# Antibody Fv replacements against a bacterial PilZ domain-containing protein

Target, a bacterial PilZ domain-containing protein: MLKKMWKHLERRRYKRRPVNLSAEIEVEVKKGDVSKKHLLPVRVINLSLQGCCFITNTVLINGKHLFLENIGSKEIEIQIHLPNNLIQIPAKVIWFDYMEEHKGFKVGLSFESMKDINLNFLKQYLSLKR

Starting antibody Fv: VH: EVQLQQSGPELVKPGASVKMSCKASGYTFTSYSMHWNKQSHGKSLEWIGYIFPNSGSAGYNHKFKGKATLTVDKSSSTAYMDVRTLTSEDSAVYYCGRAIVWGILYWGQGTTLTVSS VL: DVLMTQTPLSLPVSLGDQASISCRSSQTLQDLFGESYLEWYLQKPGQSPKLLIYKGSNLASGVPDRFSGSGSGTDFTLKISRVEAEDLGVYYCFQKFQTPFTFGGGTKLEIK

Here is the predicted structure of the unmutated complex.
């Protein structure tokens, strides 16, 4: 946990734009042999072609952190609401940070290969001045 | 104009399966989640689940896991719901809806399923 | 699962009356930015539901301003300042905060 936070010198090839975008994430949580998918609202706070960071309190269910069971080994899908388009991107959770003062989490994602239409929408959005 | 056109009414016997459809037009089908809801006569709505048409990934209300299966055909912009092992408790109107994080903005007209011996 | 409790189950009114419908969730629907993922729908007889209110208080496109939503966290209220005939039907609250997403039991707005 501390090792991941200490590696804040993460490899960034592109500058992340500050944003405030609504999104949904799909997370699979395993309890023993049972697997359950959750669709959770999140708020994306920065965005680039390679990844994003979001903040949420919705991943804490009954005191349990859903990402602890999925981090590092599981892909998630994020649906990001751009002003004119909705994009769906496979991603991996790279890191998370607990924000004690808000009882919430900041989560870093690295985007996987996305379909050309989603990539084009993202490129178009990131090319805008505002 | 966004439209969700659902398949017609179904009258089926207990134990059978039914596959109903929801054809989308007026928007990019693969860009929005499709949600399904059930409404038994005179009762409230129940959320069944969602599907992301782009990936085909679907998630279910545990009450419907094993009962309903959600799929899509991207080439025809159509979402499907298969309901199996039908009983009289499955008699209801079923709605598809295009959703975003804060709302189901567009609803189909509903498909009425009647399960009768 | 998040339980959604609506009151009253039936609300008889005269046209022009104010109407007030309550919805309570079994847990908070509020995110870290103070927004509550609570929606209100109206289902008129023989029709599909129609979105009225999203995020607890925001009017959906085309919804008259005599409708308002208030509340946060676990307690929410839909108000109609002056009921018109087109407002009659069943009102549902719906949470999209945590799966499974769940509806309230409905409130039927009807003429006395």

The site lies mostly on the target's strands. It mixes charged residues (Glu24, Glu26, Lys37, Arg43) with nonpolar ones (Leu39, Pro41, Ile55, Leu86), and takes in Gln79, His81 and loop residues such as Asn57 and Lys115.

Binder residues are marked HC (heavy chain) or LC (light chain) and numbered sequentially along each chain; unmarked residues are the target's. Each trial modifies the template, the best design so far. All structures and outcomes come from computation, not from an assay.

## CDR-H1 and CDR-H2 on the strands

Trial 1 is HC Y50D + LC Q98Y. HC Tyr50 hydrogen-bonds to Glu26 and rests against it and Leu39, while LC Gln98 touches Ile61. The pair is predicted to disfavor binding strongly. No reliable pose emerges, but aspartate would remove the ring and put a negative charge near Glu26.

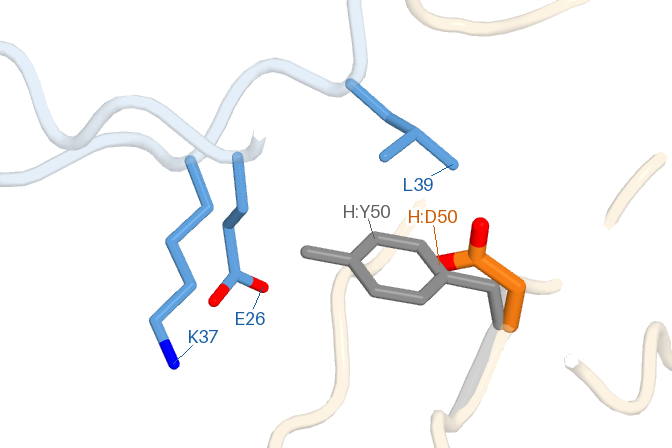
HC Y50D overlaid on the template's pose near Glu26, Lys37 and Leu39, with the old side chain gray, the new one orange and target residues blue. Here and below, any dashes link polar atoms that lie close in one sampled model; only those that persist from model to model count as bonds in the text.

Trial 2, HC Y32H + HC Y50H, replaces the tyrosine lying on Leu86 and the one on Glu26 and Leu39. The predicted call is much reduced binding. The pose is uncertain; histidine keeps a ring but may be too short and polar to stand in at one or both positions.

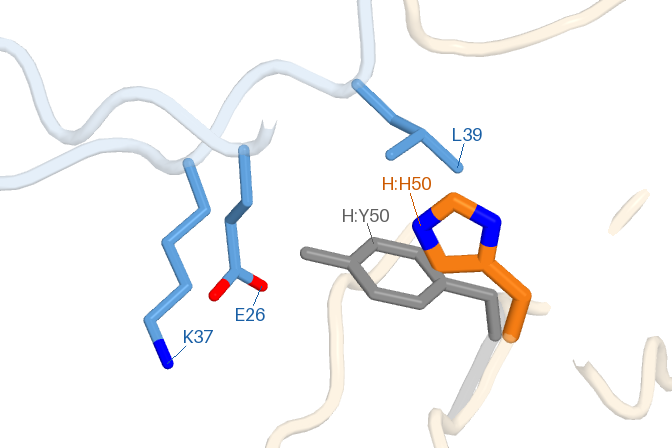
HC Y50H overlaid on the template's pose near Glu26, Lys37 and Leu39.

Trial 3 is HC S31T + HC S33Q + HC N54D. Both serines graze Gln79, HC Ser31 also brushes Leu86 and Gln88, and HC Asn54 leans on Lys115. For predicted binding, the set is beneficial, and it becomes the template. HC Thr31 packs against Leu86 and makes a backbone hydrogen bond to Gln79. HC Gln33 hydrogen-bonds to Glu24 and Gln79, and HC Asp54 forms a salt bridge with Lys115. Longer reach and complementary charge probably help, though no replacement is tested alone.

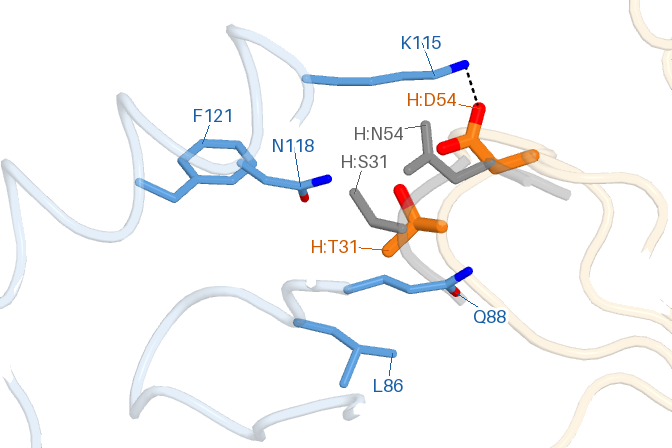
HC S31T and HC N54D with Leu86, Gln88, Lys115, Asn118 and Phe121.

## CDR-L1, CDR-L3 and the neighboring HC loops

Trial 4 is HC S55K + LC L32F. HC Ser55 has no consistent partner in this template, and LC Leu32 sits against Ile55, Asn57 and His102. This binder is a far weaker predicted hit than the template. Yet HC Lys55 gains a salt bridge to Glu77, and LC Phe32 adds Thr56, Met99 and Gly104 to its neighbors. These contacts do not explain the loss.

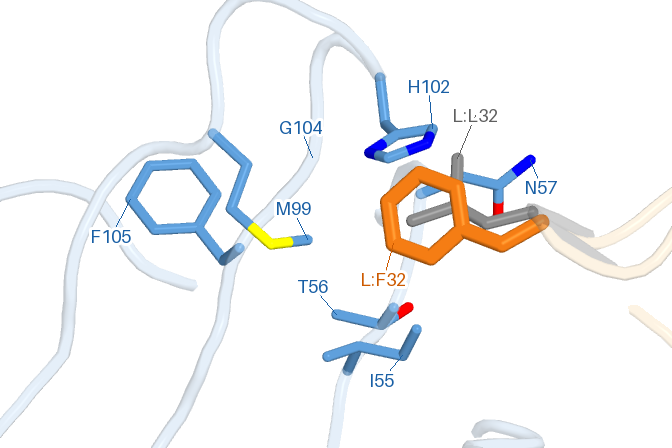
LC L32F with Ile55, Thr56, Asn57, Met99, His102 and Gly104.

Trial 5 is HC Q33M + HC S55L + LC F97Q. HC Gln33 bonds to Glu24 and Gln79, HC Ser55 lacks a regular contact, and LC Phe97 lies on Pro41 and Thr58. The computed verdict is sharply reduced binding. No dependable pose results. Methionine cannot reproduce the amide's hydrogen bonds, and losing the LC ring may add to the cost.

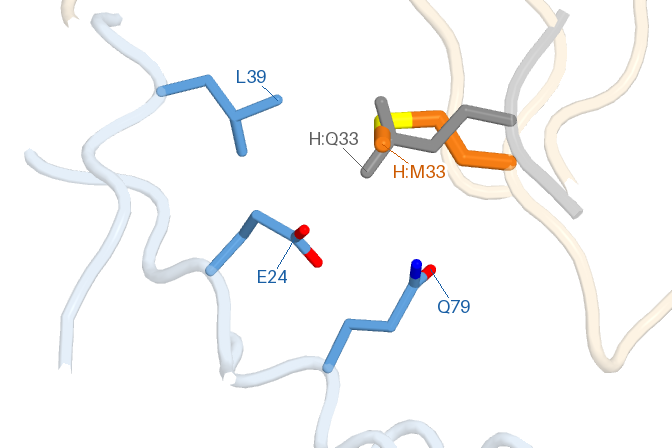
HC Q33M with Glu24, Leu39 and Gln79.

Trial 6, HC Q33W + HC A58P, changes the same bridging glutamine and an alanine that just reaches Lys37. Once the pair is introduced, the modelled interaction weakens greatly. The binder cannot be placed with confidence. Tryptophan is probably a poor fit between Glu24 and Gln79, and proline may distort CDR-H2.

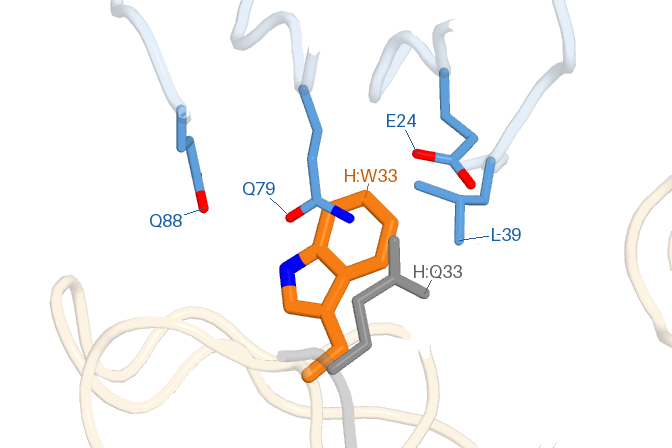
HC Q33W with Glu24, Leu39, Gln79 and Gln88.

Trial 7 is HC G59Y + LC Y37F. HC Gly59 skims Lys37, and LC Tyr37 rests on Pro41. The combination is expected to disfavor binding heavily. With no trustworthy pose, the cause is unclear: a ring may not fit where glycine sits, or the LC hydroxyl may matter.

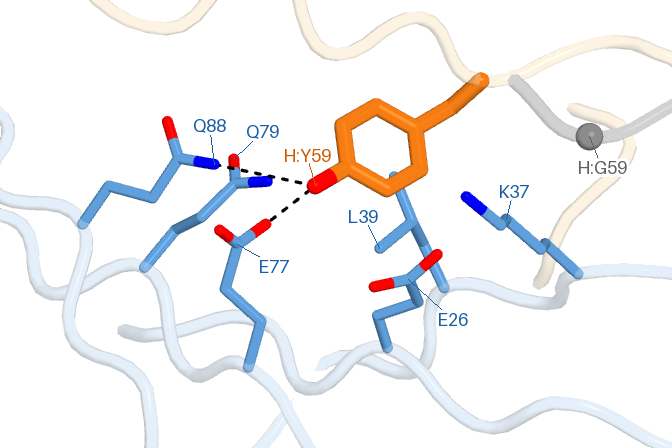
HC G59Y with Glu26, Lys37, Leu39, Glu77, Gln79 and Gln88.

Trial 8 is HC S57Q + HC V101I + LC F97N. HC Ser57 hydrogen-bonds to Glu26 and Lys37, HC Val101 contacts Glu24, Pro41 and His81, and LC Phe97 covers Pro41 and Thr58. The prediction is a steep drop in binding. The pose is unresolved. Glutamine may overshoot the serine's partners, and an amide again replaces the LC ring.

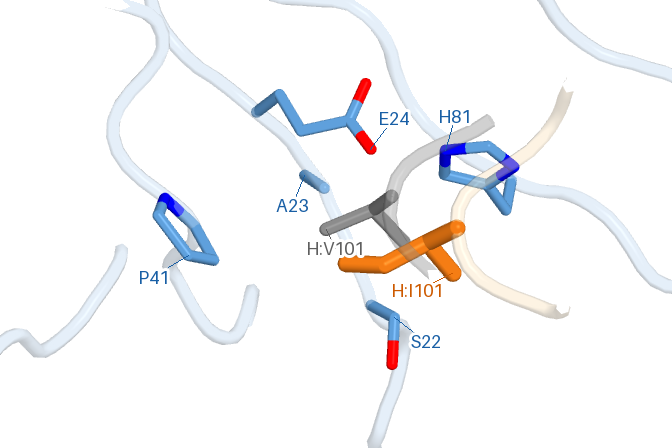
HC V101I with Ser22, Ala23, Glu24, Pro41 and His81.

Trial 9, HC Y50L + HC A58S, replaces the tyrosine on Glu26 and Leu39 and the alanine at the edge of Lys37. As far as predicted binding goes, it is highly detrimental. No convincing pose forms. Aspartate, histidine and leucine all accompany large losses here, suggesting that tyrosine's ring and hydroxyl work together, although each comes with a second replacement.

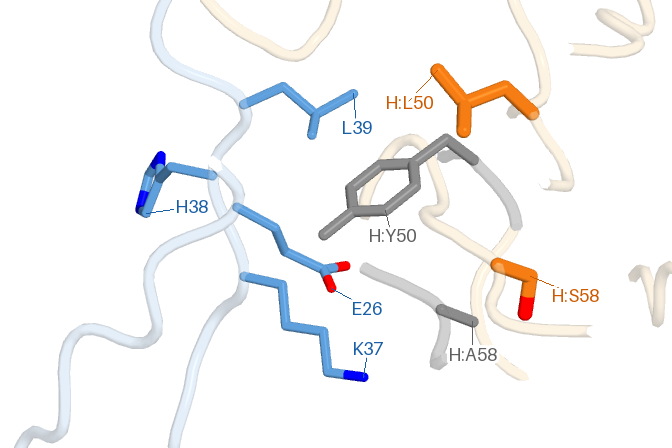
HC Y50L and HC A58S with Glu26, Lys37, His38 and Leu39.

## CDR-H3 at His81 and the LC near Arg43

Trial 10 is HC V101I + LC D31G + LC F101D. HC Val101 touches Glu24, Pro41 and His81, LC Asp31 forms a salt bridge with Arg43, and LC Phe101 lies against Leu39. The variant is a much weaker computed hit than the template. Its pose is unreliable. Removing the salt bridge and placing a charge beside Leu39 could each account for this, so isoleucine's own effect is unknown.

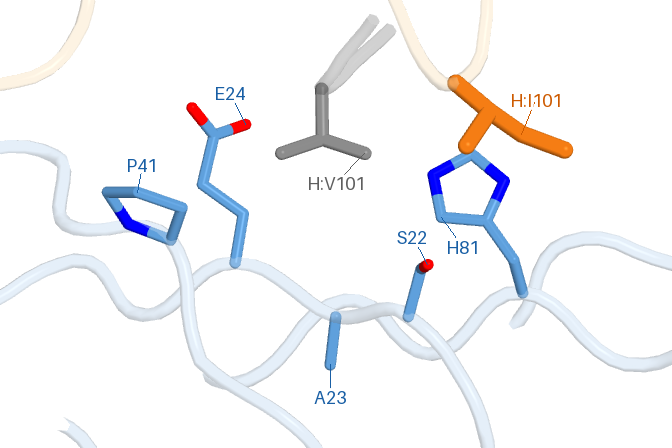
HC V101I overlaid on the template's pose near Ser22, Ala23, Glu24, Pro41 and His81.

Trial 11, HC I100L + LC Y37S, changes residues resting on His81 and Pro41, respectively. The predicted verdict is greatly reduced binding. HC Leu100 keeps His81 and adds Leu86, but LC Ser37 scarcely reaches Pro41. HC Val101 and LC Phe97 also lose Pro41, and HC Trp102 loses Ser22. Uncovering the nonpolar proline ring is a plausible cause.

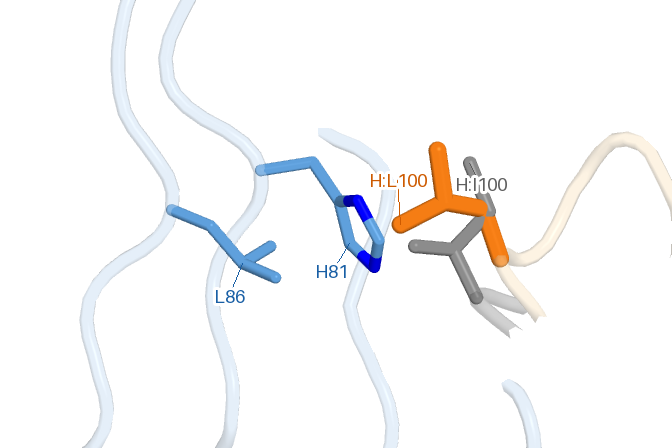
HC I100L with His81 and Leu86.

Trial 12 is HC I100T + LC F33L. HC Ile100 contacts His81, and LC Phe33 lies along Arg43. With both in place, the modelled interaction strengthens, and this design becomes the template. HC Thr100 holds His81, while LC Leu33 reaches both Arg43 and Ile55. HC Trp102 gains a hydrogen bond to Ser22, and LC Lys55 no longer sits close to the like-charged Arg43, although HC Val101 loses Pro41. The smaller side chains may let the loops settle better.

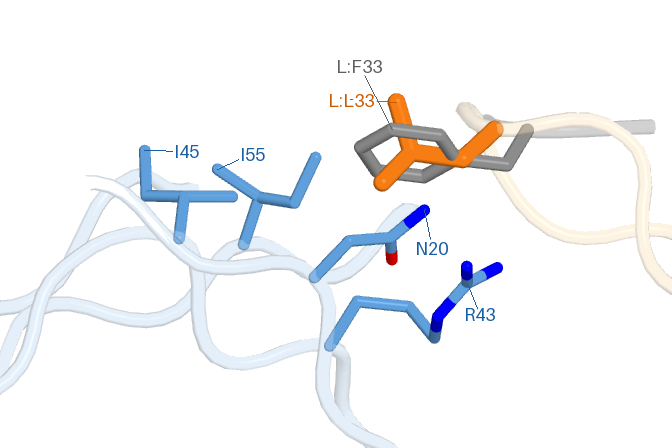
LC F33L with Asn20, Arg43, Ile45 and Ile55.

Trial 13 is HC D54T + HC V101S. HC Asp54 pairs with Lys115, while HC Val101 packs against Glu24 and His81 and makes a backbone hydrogen bond to Glu24. These replacements are predicted to disfavor binding. Both new residues only graze the target, and the bond from HC Trp102 to Ser22 disappears. The lost salt bridge and thinner packing probably both contribute.

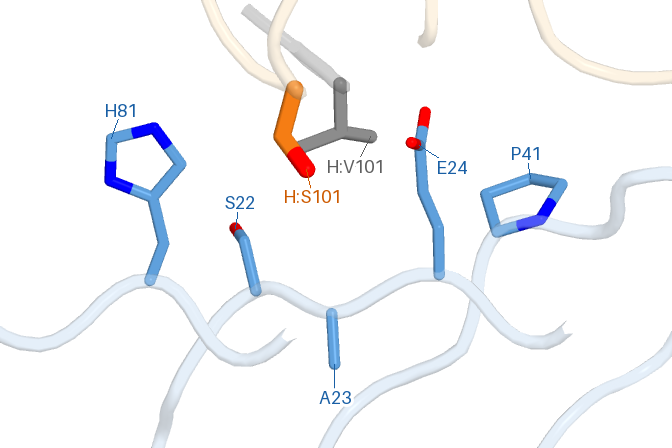
HC V101S with Ser22, Ala23, Glu24, Pro41 and His81.

Trial 14, HC T30Y + HC V101Y, replaces a threonine brushing Gln88 and the valine on Glu24 and His81. The computed call is far weaker binding. No pose is well supported; either new ring could crowd the interface.

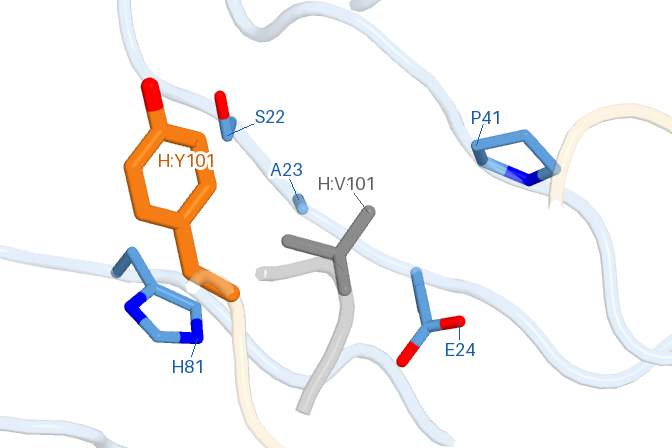
HC V101Y overlaid on the template's pose near Ser22, Ala23, Glu24, Pro41 and His81.

Trial 15 is HC V101L + HC W102Y. HC Val101 sits on Glu24 and His81, and HC Trp102 lies against His81 and Ser22, hydrogen-bonding to the latter. For predicted binding, the pair is beneficial and is carried forward. HC Leu101 spreads over Ser22, Ala23, Glu24 and His81, though the backbone bond to Glu24 is gone. HC Tyr102 keeps only His81. Leucine, which branches farther from the backbone than valine or isoleucine, may fill space left by the smaller neighboring ring.

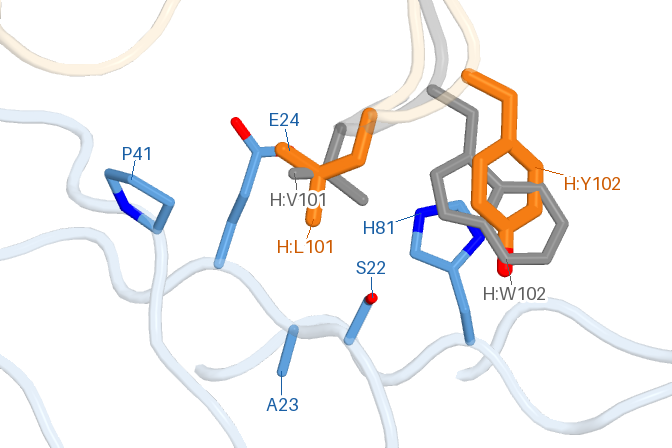
HC V101L and HC W102Y with Ser22, Ala23, Glu24, Pro41 and His81.

## The whole interface

The best design comes from trial 15: VH: EVQLQQSGPELVKPGASVKMSCKASGYTFTTYQMHWNKQSHGKSLEWIGYIFPDSGSAGYNHKFKGKATLTVDKSSSTAYMDVRTLTSEDSAVYYCGRATLYGILYWGQGTTLTVSS VL: DVLMTQTPLSLPVSLGDQASISCRSSQTLQDLLGESYLEWYLQKPGQSPKLLIYKGSNLASGVPDRFSGSGSGTDFTLKISRVEAEDLGVYYCFQKFQTPFTFGGGTKLEIK

It carries HC S31T + S33Q + N54D + I100T + V101L + W102Y and LC F33L. Its modelled interface is confident, and it is predicted to bind far better than the starting Fv.

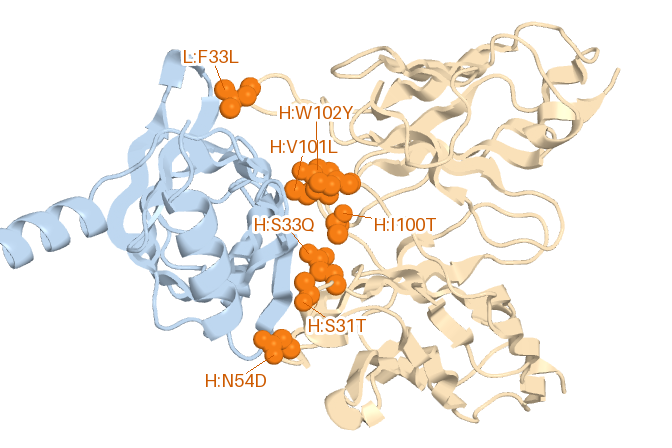
The final complex, with the target pale blue, the binder pale orange and side chains that differ from the start as orange spheres.

## What the target wants

The predictions favor polar partners along the strands: HC Gln33 between Glu24 and Gln79, HC Tyr50 at Glu26, and HC Ser57 at Glu26 and Lys37. They also favor acidic residues facing the basic ones, with HC Asp54 at Lys115 and LC Asp31 at Arg43.

Aromatic rings cover Leu39 (HC Tyr50, HC Phe52, LC Phe101), Pro41 (LC Tyr37), Leu86 (HC Tyr32) and Thr58 (LC Phe97). Ile55 suits LC Leu32 and LC Leu33, while His81 suits the combination of HC Thr100, HC Leu101 and HC Tyr102.

The predictions argue against trading these rings for small or polar residues, giving up the salt bridges or the bridging glutamine, and putting serine or tyrosine at HC position 101. Extra contacts alone do not ensure a better prediction. Because every trial combines replacements, each single-position preference remains an inference.